Designing a minibinder against a bacterial DUF4258 domain-containing protein

Target sequence: MADIIFTQHALQRMSQRGFHRTDVFLALAIGKKIYAEGTLFVFLGKRCLTGFGNLAERLEGLTLVMEPKTNTLLTVYRNRRRPENIRHKERRFRRFTMKYKLLN

Starting binder sequence: MTKKDFKELYEYMKDNKHDAEMLRAAYEALKRRKTIKGLRFLVAFLRTVKNETSDEEFKKLLEKYIQKYQKEIEKMEQ

Here is the predicted structure of the unmutated complex.
């Protein structure tokens, strides 16, 4: 597994939101990947967490914002929108960046 | 992941609440249904723990289990 670069901003957000490095690696291993204009979003939704019990409750909605060229974690959020809905909107706008509110 | 595998790893992880929770979640998921996703999570988790520990005995145990589960993934991908 390639090393992940954790920015100081990402570490601060993880601490504030109660996410650990292992949570990030779980999301990378099983989460849904959405590429938008040079930014990688990794979404860990209910479907991905089926069978993980109490871990699912803690991690539902975890979203990683990464720069894939450098394998760098830029920040983390808890996303209440389903990626399927967001992906359909993104197809209409084609290659939209994260800044178009993909995480909303 | 057998109960023996879980207990052996848990002895090293039990004092780290987060690691213990992650290990138990992987064990219960794979016990319910052995999936490639569950195994990939387990391997990724064990590699992260291995990279963070300074306990040489624990590192050897982790490498043993990482190799075991990686082989299981390869069999399922056939």
């Amino acid at each position: 597994m390639a090393d992940i670069i954790f920015t100081q901003h990402a570490l601060q957000r993880m601490s504030q939101r109660g996410f650990h490095r292992t949570d990030v690696f779980l999301a990378l291993a099983i989460g849904k990947k959405i590429y938008a204009e040079g930014t990688l979003f990794v979404f860990l939704g209910k479907r991905c967490l089926t069978g993980f019990g109490n871990l699912a409750e803690r991690l539902e909605g975890l979203t990683l914002v990464m720069e894939p060229k450098t394998n760098t974690l830029l920040t983390v959020y808890r996303n209440r929108r389903r990626p399927e809905n967001i992906r359909h909107k993104e197809r209409r706008f084609r290659r939209f960046t994260m800044k178009y509110k993909l995480l909303n | 992941m057998t109960k023996k595998d879980f207990k052996e790893l848990y002895e090293y992880m039990k004092d780290n609440k987060h690691d213990a929770e992650m290990l138990r979640a992987a064990y219960e998921a794979l016990k319910r249904r052995k999936t490639i996703k569950g195994l990939r999570f387990l391997v990724a988790f064990l590699r992260t723990v291995k990279n963070e520990t300074s306990d040489e005995e624990f590192k050897k145990l982790l490498e043993k289990y990482i190799q075991k589960y990686q082989k299981e993934i390869e069999k399922m991908e056939q």

All structures and binding outcomes here come from computed models of the complex, not from measurements.

Candidate 1. H18A with A44W is predicted to be damaging. In the starting binder, His18 rests against target His20 and hydrogen-bonds to target Thr22, while Ala44 grazes target Met1 and Phe25. The variant cannot be docked with confidence. Alanine cannot make that side-chain bond and tryptophan may be too bulky, so either edit could be responsible.

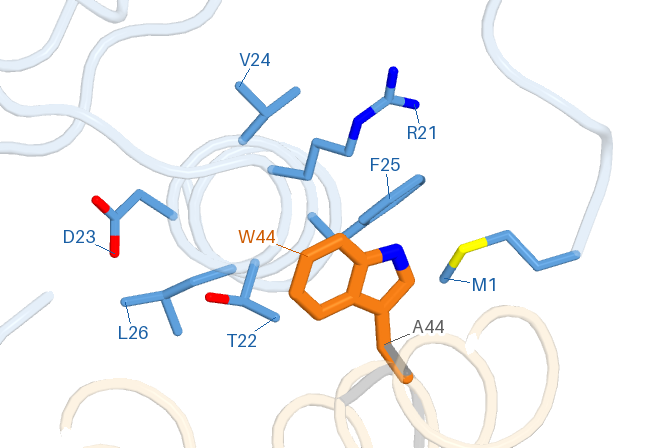
A44W overlaid on the parent's pose near target Met1 and Phe25, with the old side chain gray, the new one orange and target residues blue. In every panel, a dashed line is a polar contact in that particular model; the discussion ignores those that don't recur across predictions.

Candidate 2. A29R scores below the parent sequence, still the starting binder. Ala29, on binder helix 2, lies against target Phe52, and with arginine no reliable pose emerges. A long, charged side chain probably suits this nonpolar contact poorly.

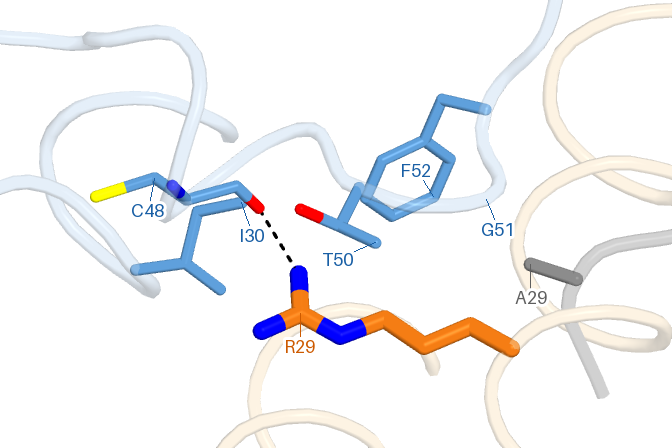
A29R near target Ile30, Gly51 and Phe52.

Candidate 3. D19E plus A44L is predicted to be tolerated, with no clear gain, so neither is kept. Binder position 19 has no lasting contact either way. Leu44 leans on target Met1 and Phe25, which alanine only brushes, and the pose shifts, bringing binder Lys37 against target Ala29. These added contacts do not translate into a benefit.

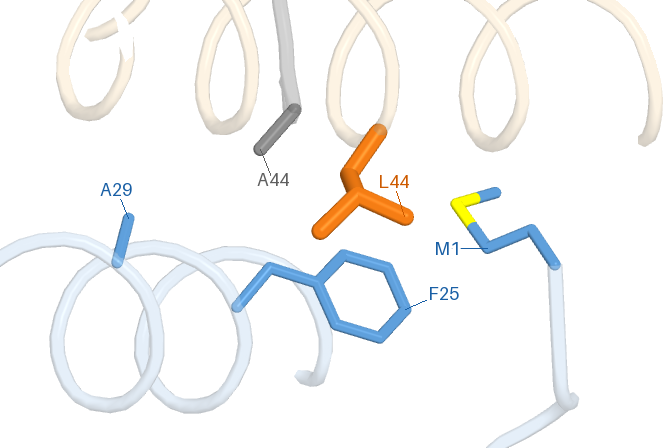
A44L with target Met1, Phe25 and Ala29.

Candidate 4. With R32Y and F45H, the binder is predicted to bind more weakly. In the parent, loop residue Arg32 touches target Gly51, and Phe45 on helix 3 covers target Thr22. The variant's placement is uncertain. A smaller, more polar ring at 45 may pack less well, but the two edits cannot be separated.

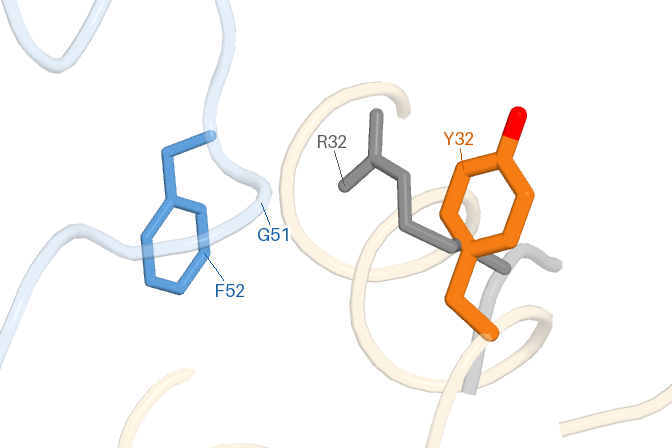
R32Y beside target Gly51 and Phe52.

Candidate 5. F41M alone is predicted to be damaging. Phe41, on binder helix 3, sits against target Leu26, and methionine yields no dependable pose. Both are hydrophobic, which suggests that the ring's flat, rigid shape matters.

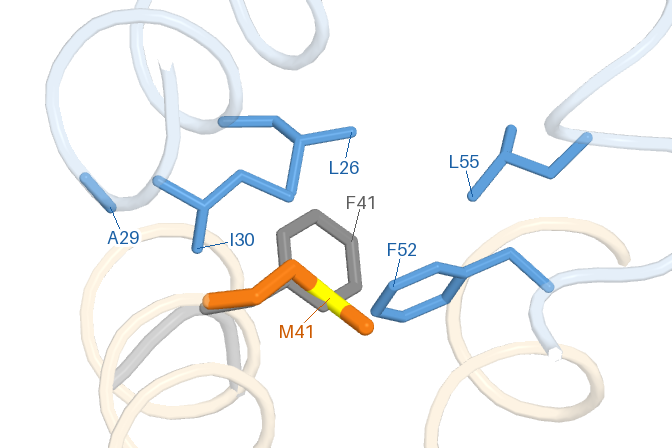
F41M near target Leu26, Ala29 and Ile30.

Candidate 6. H18M with E21D scores below the parent sequence, and the models settle on no convincing complex. Methionine cannot reproduce binder His18's hydrogen bond to target Thr22, and aspartate shortens binder Glu21, which only just reaches target Arg58. Both pairs that replace His18 fare worse, implicating it without isolating it.

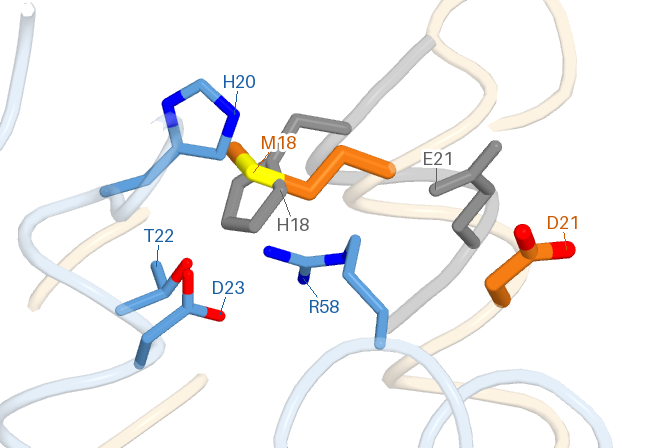
H18M and E21D near target His20, Thr22, Asp23 and Arg58.

Candidate 7. A44P is predicted to be advantageous and joins the parent sequence. Where alanine skims target Met1 and Phe25, binder Pro44 presses against Phe25. Proline often destabilizes helices, but its compact ring pairs well with aromatic side chains. That may explain the gain better than added contact alone, since leucine also reaches Phe25 in candidate 3 without an evident benefit.

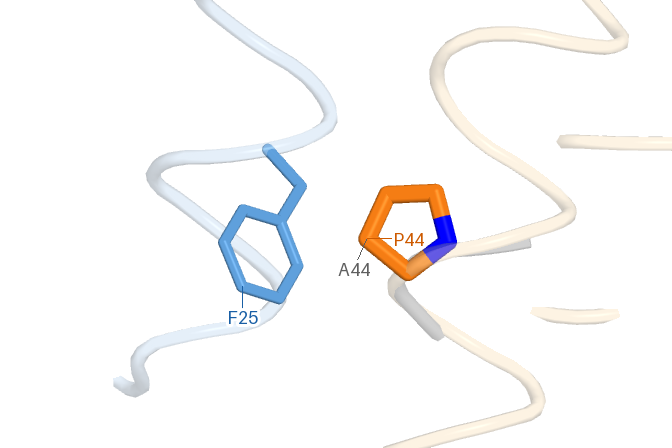
A44P beside target Phe25, with the earlier binder overlaid on the new pose.

Candidate 8. R47K scores level with the parent sequence and is not adopted. Binder Arg47 only brushes target Met1, and lysine makes no consistent contact. The charge is preserved, and in this pose there seems little to lose.

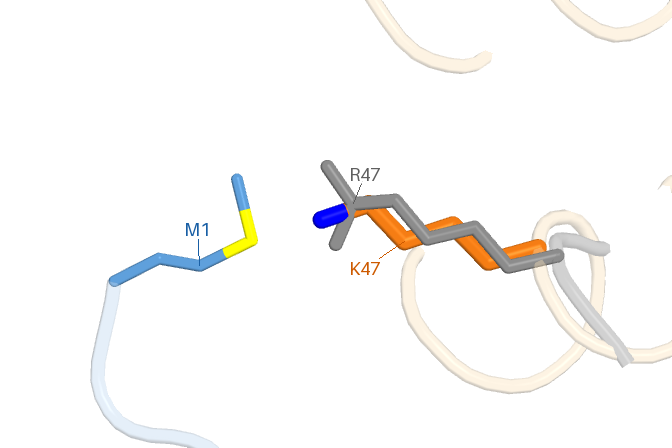
R47K near target Met1.

Candidate 9. F41Y together with V43T is predicted to bind more weakly. Binder Tyr41 keeps the phenylalanine's contacts with target Phe25 and Leu26, but Thr43 loses the valine's contact with target Met1. Both edits put a hydroxyl near nonpolar surface, a plausible cost. New contacts elsewhere, including binder Glu28 against target Phe52, apparently do not compensate.

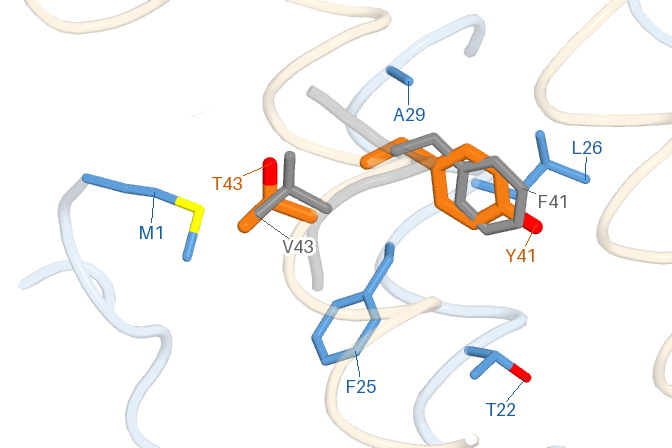
F41Y and V43T with target Met1, Phe25 and Leu26.

Candidate 10. M22W and P44L score far below the parent sequence, leaving no trustworthy pose. Binder Met22 nestles among target Thr22, Leu26 and Leu55, where tryptophan may not fit. Leucine at 44 is tolerated in candidate 3, but here it replaces the favorable proline on target Phe25, so both edits may contribute.

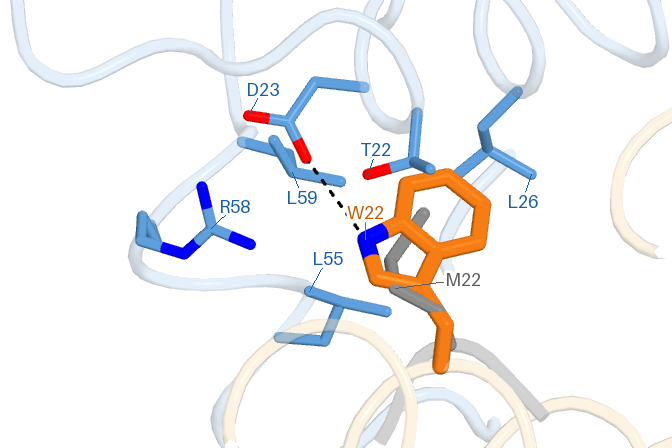
M22W among target Thr22, Leu26 and Leu55.

Candidate 11. M22I with G38R is predicted to bind more tightly, and both edits carry forward. Binder Ile22 touches the same target residues as methionine (Thr22, Leu26 and Leu55), while position 38 has no stable contact before or after. The pose shifts: binder His18 and Asp19 gain hydrogen bonds to target Asp23 and Thr22 respectively, and binder Ala25 meets target Leu26. Binder Phe41 leaves that leucine, and Thr48 leaves target Thr22. The branched isoleucine may reseat helix 2, though replacing glycine could also stabilize helix 3.

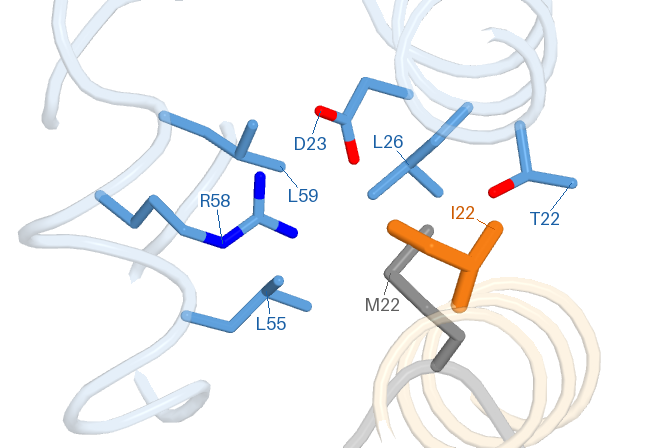
M22I among target Thr22, Leu26 and Leu55.

Candidate 12. A26R plus L30V is predicted to be severely damaging. On binder helix 2, Ala26 lightly touches target Leu26, and Leu30 meets target Ala29. The variant has no well-defined binding position. Arginine may crowd a nonpolar spot, while the shorter valine may fall short of its partner.

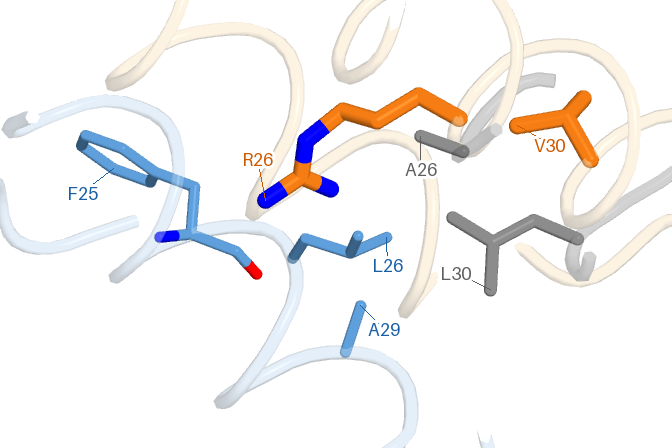
A26R and L30V overlaid on the parent's pose near target Phe25, Leu26 and Ala29.

Candidate 13. R33K with F41L scores well below the parent sequence. Lysine loses binder Arg33's faint contact with target Ala29. Binder Leu41 keeps Ala29 but trades target Phe25 for Leu28. Binder Asp19 loses its hydrogen bond and Glu52 its salt bridge to target Arg21, while binder Lys37 approaches the like-charged target Lys33. Alongside candidate 5, this suggests that an aliphatic side chain is a poor substitute for Phe41.

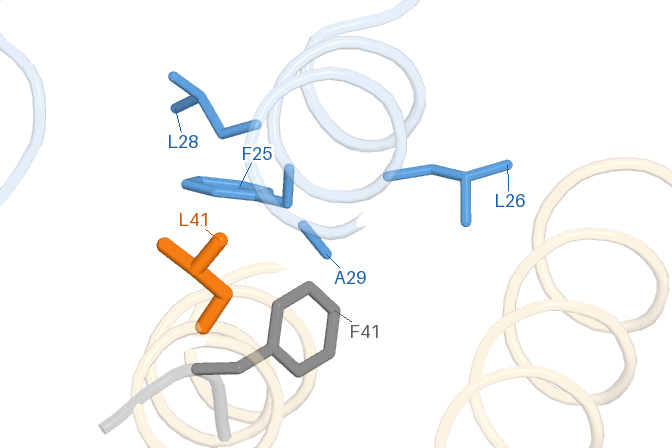
F41L with target Phe25, Leu26, Leu28 and Ala29.

Candidate 14. A26S and E52K are predicted to bind much more weakly, with no credible docking arrangement. Serine adds polarity where binder Ala26 skirts target Leu26. Binder Glu52 forms a salt bridge with target Arg21, and lysine would turn that attraction into repulsion. The charge reversal is a likely cause, although both pairs that alter Ala26 fare badly.

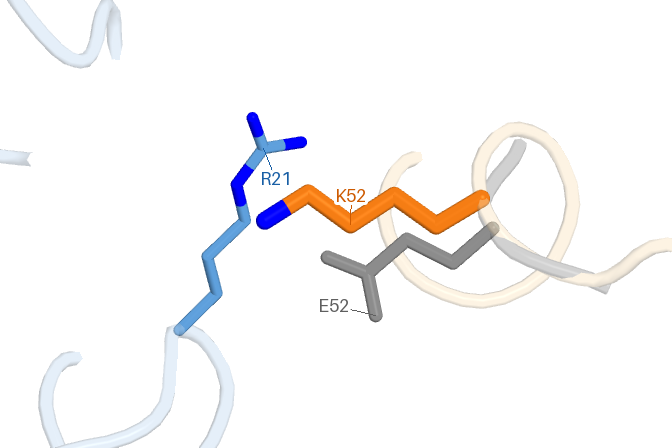
E52K overlaid on the parent's pose beside target Arg21.

Candidate 15. K17E with N51F is predicted to be advantageous, and both enter the parent sequence. Neither binder position holds a contact with the target before or after. Binder Phe41 regains target Leu26, but Pro44 loses target Met1, Phe45 loses target Phe25, and Glu52 loses its bridge to target Arg21. The contacts do not explain the gain, though they suggest the bridge is dispensable.

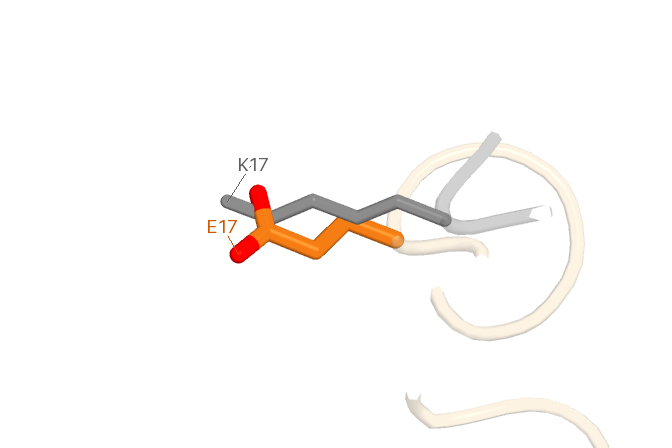
K17E, with no target residue close enough to draw.

Candidate 16. T35S and Q70E are predicted to be tolerated, with essentially no change, and the parent sequence stays as it is. These binder positions, on helices 3 and 4, make no persistent target contact in either version, which fits the neutral result.

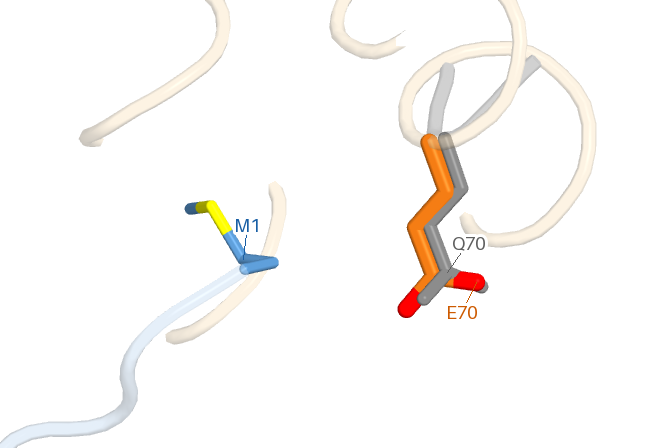
Q70E with target Met1.

Candidate 17. T48I with Q70E scores far below the parent sequence. Binder Thr48 lies against target Arg21, Thr22 and Phe25, whereas isoleucine loses Thr22. Binder Phe41 also slips off target Leu26, although binder His18 and Phe45 pick up contacts. Glu70 again stays clear of the target and is tolerated in candidate 16, so T48I is the likely cause, perhaps being too bulky or nonpolar here.

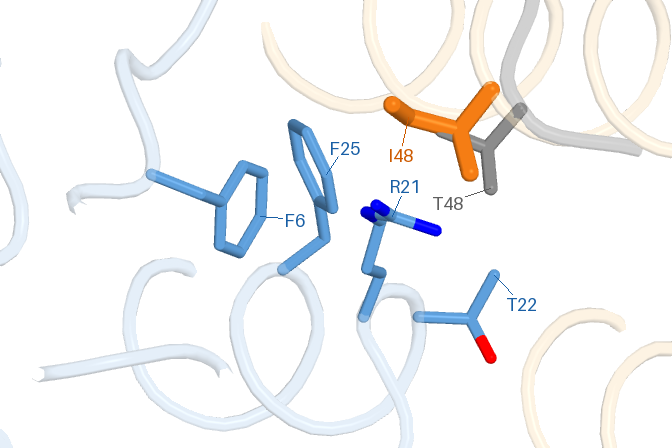
T48I among target Arg21, Thr22 and Phe25.

The best design is candidate 15, carrying K17E, M22I, G38R, A44P and N51F. It scores far above the starting binder, and its predicted interface is confident.

Final binder sequence: MTKKDFKELYEYMKDNEHDAEILRAAYEALKRRKTIKRLRFLVPFLRTVKFETSDEEFKKLLEKYIQKYQKEIEKMEQ

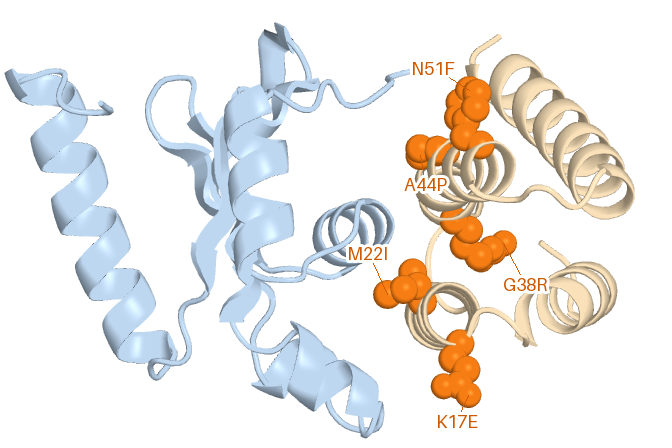
The final complex, with the target pale blue, the binder pale orange and side chains that differ from the start as orange spheres.

For this target, the predictions favor hydrophobic packing around its Thr22, Phe25, Leu26, Ala29 and Leu55. On binder helix 2, that means a medium aliphatic residue at 22, with isoleucine in the best design, small alanines at 25, 26 and 29, and leucine at 30. On helix 3, they favor phenylalanine at 41 and 45, proline at 44 against target Phe25, and a small threonine at 48. Single edits support Ala29, Phe41 and Pro44, while the other preferences rest on paired edits or contacts alone.

Polar contacts complete the final model. Binder His18 hydrogen-bonds to target Thr22, Asp23 and Arg58, and binder Asp19 to target Thr22. Binder Arg47 forms a salt bridge with target Asp3, although lysine is tolerated in an earlier pose.

The predictions argue against arginine at binder position 29 and replacing Phe41, and probably against isoleucine at 48. More tentatively, they disfavor losing His18, tryptophan at 22 or 44, polar residues at 26, and a positive charge at 52 facing target Arg21.